Minibinder substitutions against a Bacteroidota lipocalin family protein

The target was a lipocalin family protein from Bacteroidota.

Target sequence: MKKTLLILLAFPVLFFTSCSGDDDSAPPIETTSLFGTWDLDYYIQNNDVIENISCNDQITYNFTNTKTYTKTTFAGEGSTRCVVAVIVNGTWENLGDNQFRLTPNGSSSNQNLTITFLDSFRKFSIKYNTNFTEVYAKRN

Starting binder sequence: QKYKKLRASYIDGVITVVDLEDNDKPVEVKEVKPLADNLMPFRVGGFKVTIGKGIKFDVQVLVN

Folding the sequences together gives this model.
Amino acid sequence: MKKTLLILLAFPVLFFTSCSGDDDSAPPIETTSLFGTWDLDYYIQNNDVIENISCNDQITYNFTNTKTYTKTTFAGEGSTRCVVAVIVNGTWENLGDNQFRLTPNGSSSNQNLTITFLDSFRKFSIKYNTNFTEVYAKRN
Amino acid sequence: QKYKKLRASYIDGVITVVDLEDNDKPVEVKEVKPLADNLMPFRVGGFKVTIGKGIKFDVQVLVN
């Protein structure tokens, strides 16, 4: 019992050393995983899953490692050969707890988004409320 | 492709758009059925834009 207690006490010291090895200066995985270009894959509206994204519904986000983003929406008569119709640029910040702040250029106002990574960080969702969620897939 | 610089706002339940290239001249907006409480779609120049409640942003919209 005393030998087992000594081993357990040394074990917490090793745990503290391992916990101290956590790099507080490193960005969170959700921050680095967000970098890149993401296309709307499907959305859920009133429990309906909509997977056939037309040009008029298509959305692309690009997030940079310099904390800028571009949101692009499109136009067209089908789901292919979409034309870029609307462009928003801004800055982004990871607030933690699945909250991301997007601040569009030209304004001091911002929007907080609930972003959850899925499919081993190959997708993310934006949940706007209980009835509307967008799911994005990473572009190659 | 040509894009016009606009500023959109959704303040106090009202969506307004002004032309940043023409002394903030008002631009016609056609509101569309809301997607969610805090996600409001509208049309400007025939193209759909979405805006969050209480948001103001600069946006570029296709002209041609």

All structures and binding outcomes described here were predicted computationally, not measured.

1. The first mutant carried K56T. In the starting template, binder K56 lay against target S107 and hydrogen-bonded through its backbone to target S107 and S109. The predicted effect was positive, and this mutant became the template. T56 kept only the bond to S107, while binder I55 gained contact with S109. Threonine favors extended backbones and may have suited this strand better.

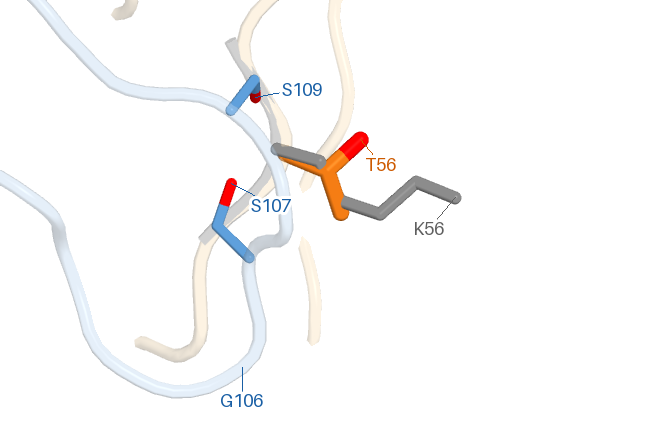
K56T, with the old side chain in gray, the new one in orange, and target G106, S107 and S109 in blue. These views use one predicted model apiece and draw its polar contacts as dashes; only those that persist from model to model count as bonds in the text.

2. Y3W+K48W replaced Y3, which touched target V84 and I87 and hydrogen-bonded to the V84 backbone, and K48, which formed a salt bridge with target D57. The mutant scored far below the template. It had no reliable modelled pose, although a tryptophan at 48 could not have preserved the charge pair.

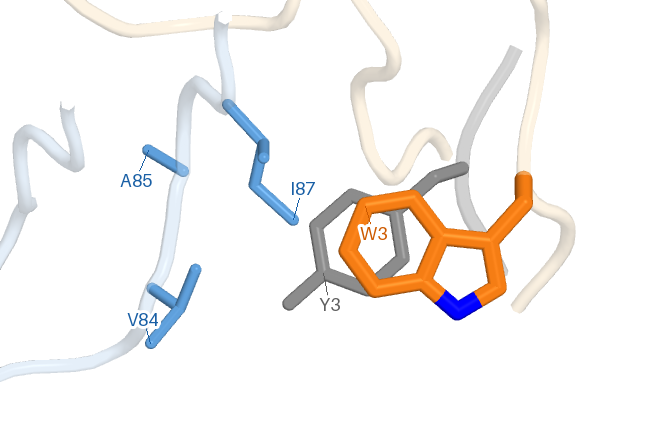
Y3W laid onto the template's pose, beside target V84, A85 and I87.

3. In V14E+V59M, the first valine had no lasting target contact and the second rested on target V88. Predicted affinity was much lower. The binder's placement became uncertain, leaving no contacts to show which substitution was responsible.

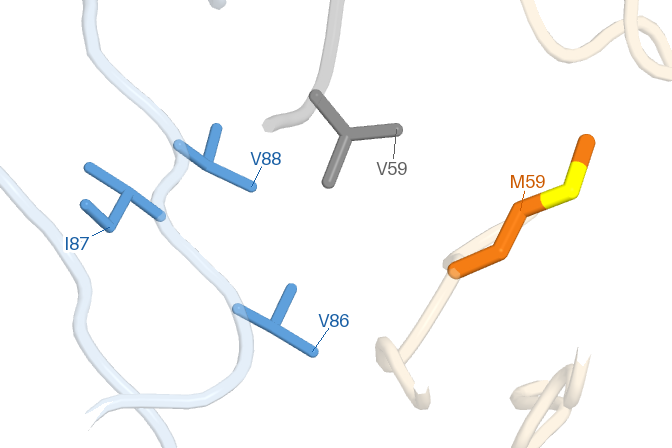
V59M overlaid on the template's pose, with target V86, I87 and V88.

4. Y3I+K48S put smaller residues in place of the tyrosine on target V84 and the lysine paired with target D57. It came out far behind in the prediction. No dependable binding geometry emerged; losing the tyrosine's hydrogen bond, the salt bridge or both could have been the cause.

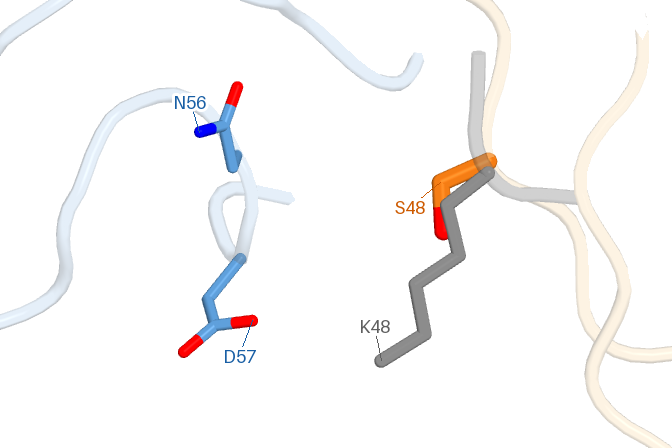
K48S superimposed on the template's pose, near target N56 and D57.

5. L35H+V59W changed a loop leucine that touched target F132 and the valine on target V88. The pair was predicted to destabilize the complex greatly. The binder could not be placed with confidence. Histidine may have been too polar for its patch, or tryptophan too bulky.

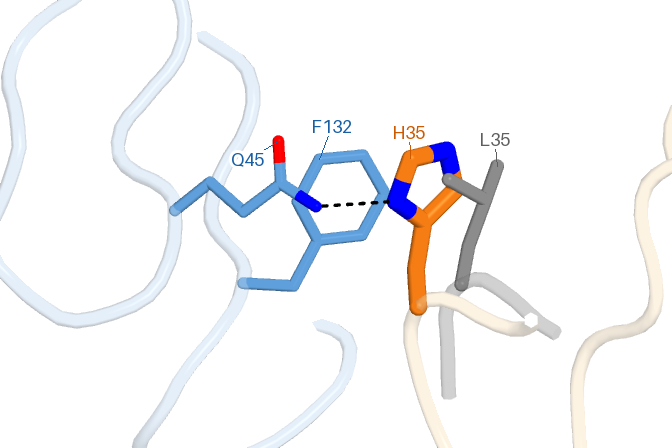
L35H with target Q45 and F132.

6. I55K replaced an isoleucine lying against target loop residues S109 and N110. The predicted effect was strongly negative. Although no trustworthy pose remained to inspect, this single substitution suggested that a long, charged side chain was a poor replacement for a branched, nonpolar one here.

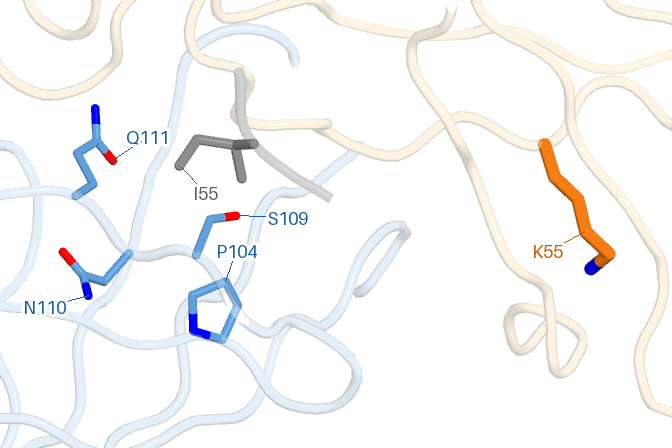
I55K laid onto the template's pose, among target P104, S109, N110 and Q111.

7. G52L+F57Q altered a loop glycine that grazed target Q111 and a phenylalanine that sat on target V88 and P104. The mutant came out ahead in the prediction and became the template. L52 reached target Q111 and Y128, Q57 retained only P104, and binder V61 gained contact with target V86. The added packing may have helped, but neither substitution was tested alone.

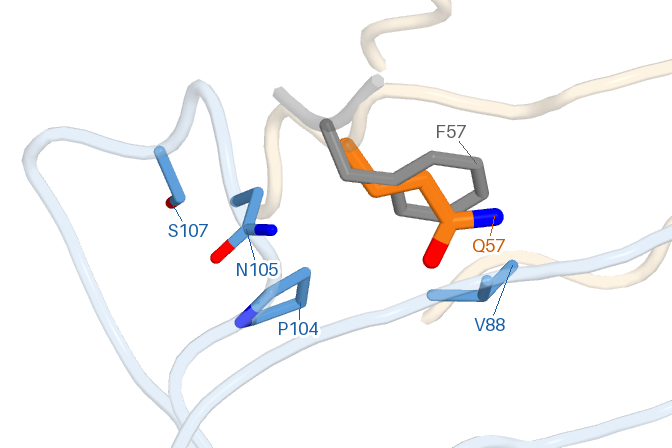
F57Q with target V88, P104, N105 and S107.

8. T50Y replaced a threonine that hydrogen-bonded to target K71. Predicted affinity was about the same, so the template was kept. Y50 leaned on target T73 instead, apparently trading a polar contact for packing of similar value.

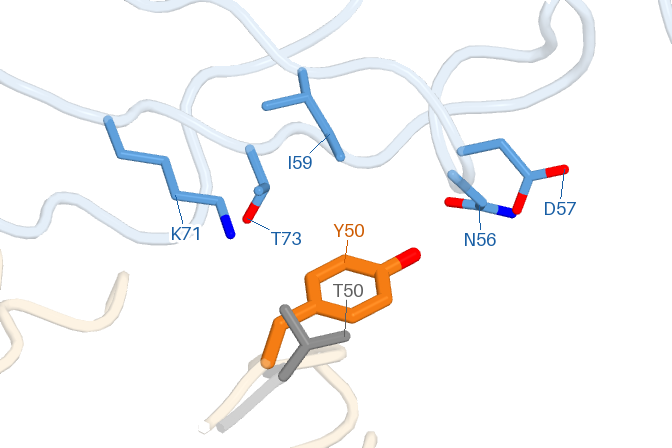
T50Y near target D57, I59, K71 and T73.

9. Y3F removed the hydroxyl from Y3, which touched target V84 and hydrogen-bonded to its backbone. The mutant scored about level with the template and was not adopted. F3 lost the bond but lay across target V84, A85 and I87, suggesting that an aromatic ring was enough on this nonpolar surface.

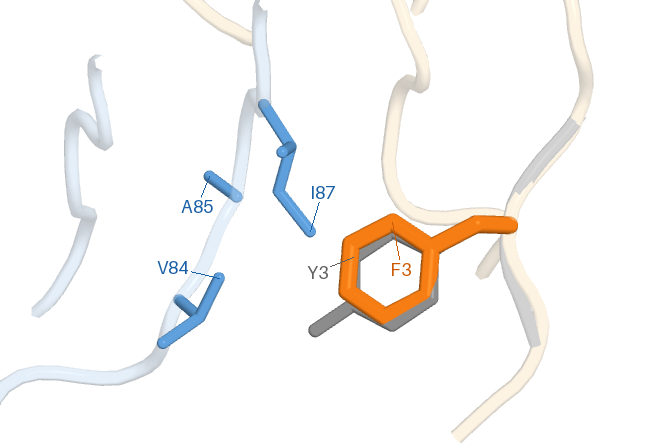
Y3F beside target V84, A85 and I87.

10. T50Y+L52G replaced the threonine bonded to target K71 and the leucine touching target Q111 and Y128. Predicted affinity was higher, and both substitutions entered the template. Y50 contacted target I59 and T73, while G52 only brushed Q111. Binder A36 and N38 now met Y128, and N38 hydrogen-bonded to the backbone of target N112. Since T50Y alone had been neutral, removing the leucine probably helped in this background, perhaps by letting the other loop approach Y128.

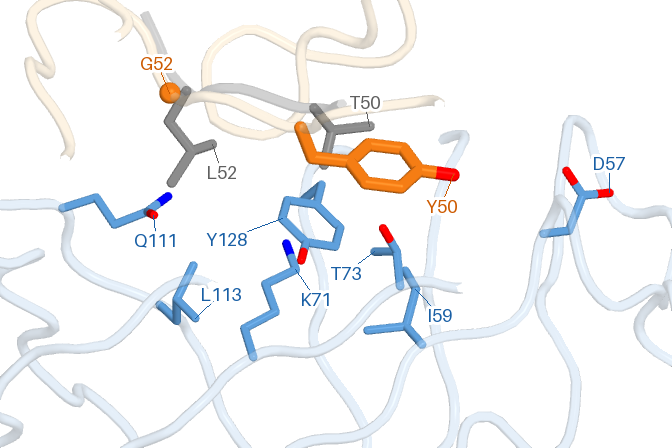
T50Y+L52G with target I59, K71, T73, Q111 and Y128.

11. I55N changed the isoleucine that by now touched target P104, S109, N110 and Q111. The mutant scored below the template in the prediction. N55 made a hydrogen bond to S109 but gave up the packing, and binder Q57 lost a contact it had regained with target V88. Together with I55K, this pointed to a preference for a nonpolar side chain.

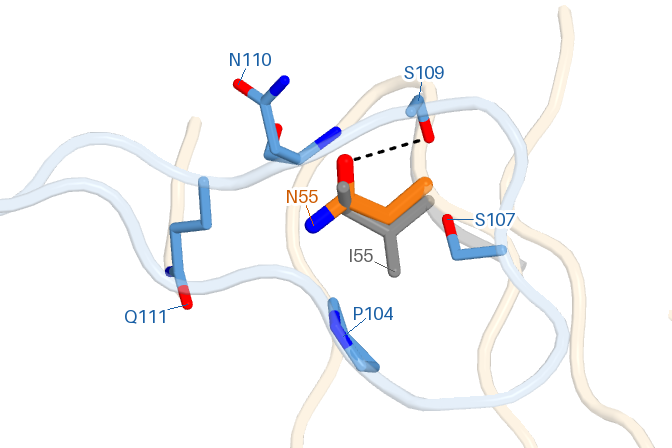
I55N among target P104, S109, N110 and Q111.

12. K48S+Q60I replaced K48, which paired with target D57 and bonded through its backbone to target T73, and Q60, which shared a backbone hydrogen bond with target I87. Predicted affinity fell sharply. I60 kept its bond, but S48 only skimmed target T73 and V86, and binder A36 and N38 lost their contacts around target Y128 and N112. The missing salt bridge was a plausible cause, though it was not isolated.

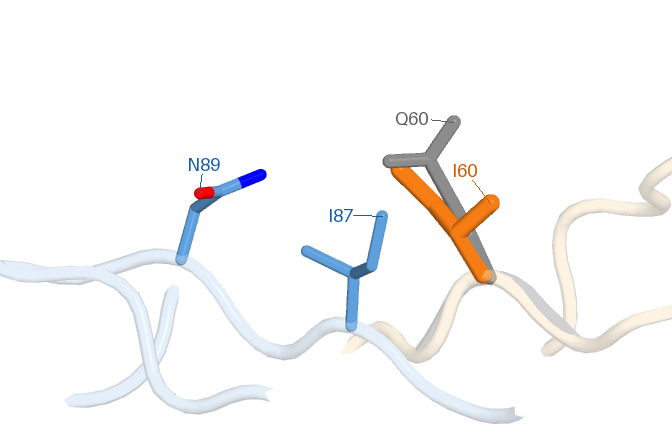
Q60I with target I87 and N89.

13. Q60R changed only the glutamine whose backbone paired with target I87. The predicted effect was neutral, and the template stayed. R60 kept the bond, and both it and binder Y3 gained packing against I87, while binder Q57 left target V88. A bond between main chains probably left some freedom in the side chain.

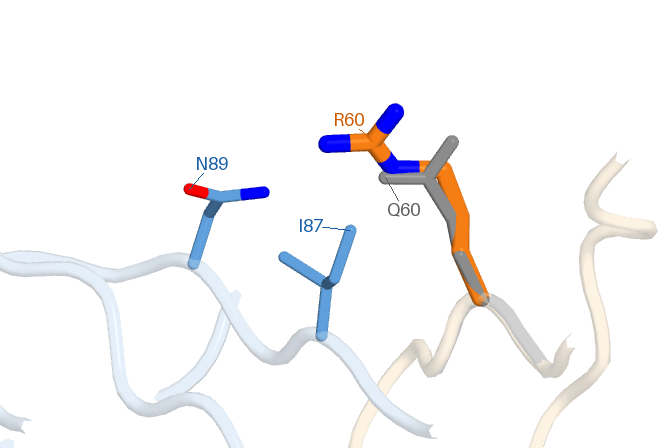
Q60R beside target I87 and N89.

14. F47K+Q57M replaced the phenylalanine on target A75 and A85 and the glutamine on target V88 and P104. The mutant came out roughly even in the prediction and was not carried forward. Both new residues kept the same partners, with lysine's hydrocarbon stretch perhaps standing in for the ring.

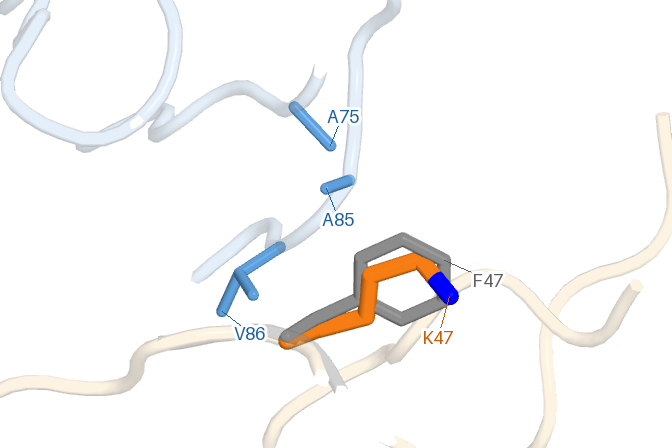
F47K with target A75, A85 and V86.

15. Q57F+Q60E altered two glutamines, one against target V88 and P104 and the other backbone-bonded to target I87. The predicted effect was large and negative. Those contacts persisted and binder Y3 gained I87, but binder A36 and N38 lost their hold around target Y128 and N112. Contacts at the substituted positions did not explain this; the returning ring, the new negative charge or both may have contributed.

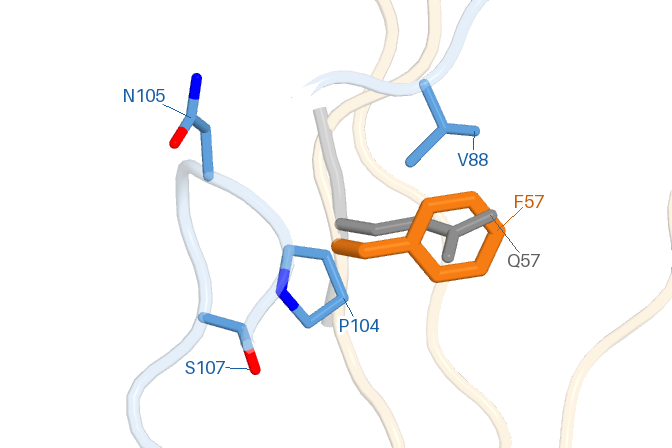
Q57F near target V88, P104, N105 and S107.

16. F47Y+V61I slightly enlarged the ring on target A75 and A85 and the valine on target V86. Predicted affinity hardly changed, and the template was retained. The new residues touched the same partners, so there was apparently room for an extra hydroxyl and methyl group.

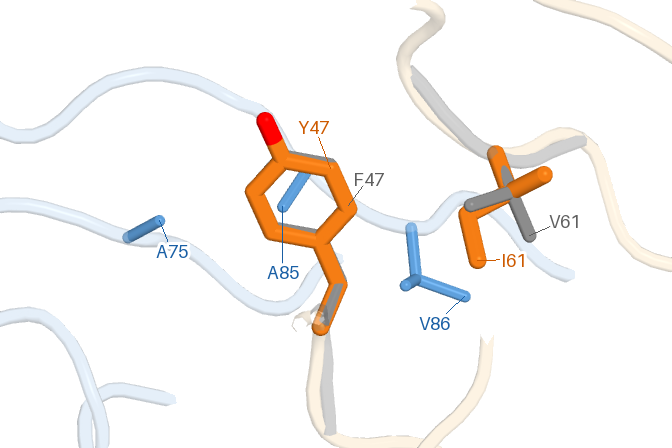
F47Y+V61I with target A75, A85 and V86.

17. K48R+V61L replaced the lysine that engaged target D57 and T73 and the valine on target V86. The mutant came out far behind the template in the prediction. Its pose was unreliable even though charge and nonpolar character were conserved, suggesting that shape mattered at one or both positions.

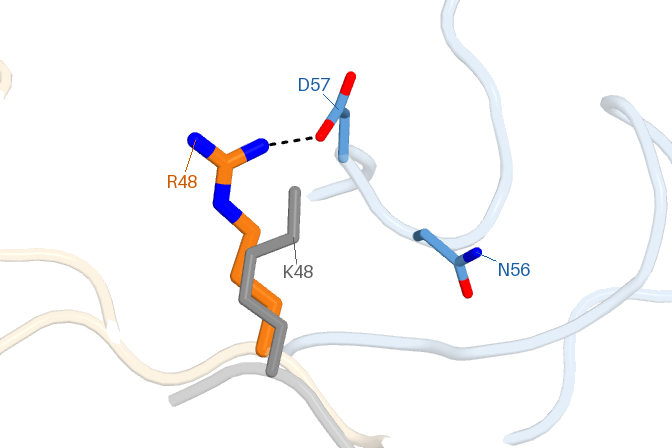
K48R overlaid on the template's pose, near target N56 and D57.

The best design overall was mutant 10, which carried T50Y+K56T+F57Q relative to the starting binder and scored far above it, with a confidently predicted interface.

Final binder sequence: QKYKKLRASYIDGVITVVDLEDNDKPVEVKEVKPLADNLMPFRVGGFKVYIGKGITQDVQVLVN

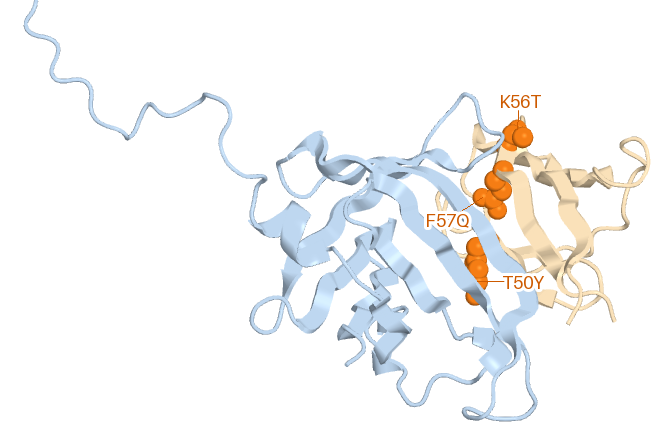
The whole final complex, with the target in pale blue, the binder in pale orange and side chains that differ from the start as orange spheres.

The predictions favored a binder strand whose backbone, at positions 54, 56, 58, 60 and 62, hydrogen-bonded to target S109, S107, N105, I87 and A85, respectively. Along that strand they preferred nonpolar isoleucine at 55 and threonine over lysine at 56, with Q57, V59 and V61 covering target P104, V88 and V86. Elsewhere, the favored binder had an aromatic ring at 3 against target V84, lysine at 48 opposite target D57, and Y50 on target I59 and T73, combined with glycine at 52. Its loop residues L35, A36, N38 and L39 covered target Y128 and F132. Arginine at binder position 60 was tolerated, as were lysine or tyrosine at 47, methionine at 57 and isoleucine at 61 in the pairs tested.

The clearest thing to avoid was a polar or charged residue at binder position 55. Every mutant that replaced binder K48 or V59 also had much lower predicted affinity, as did Q57F+Q60E, but each carried two substitutions, so the loss could not be assigned to one position.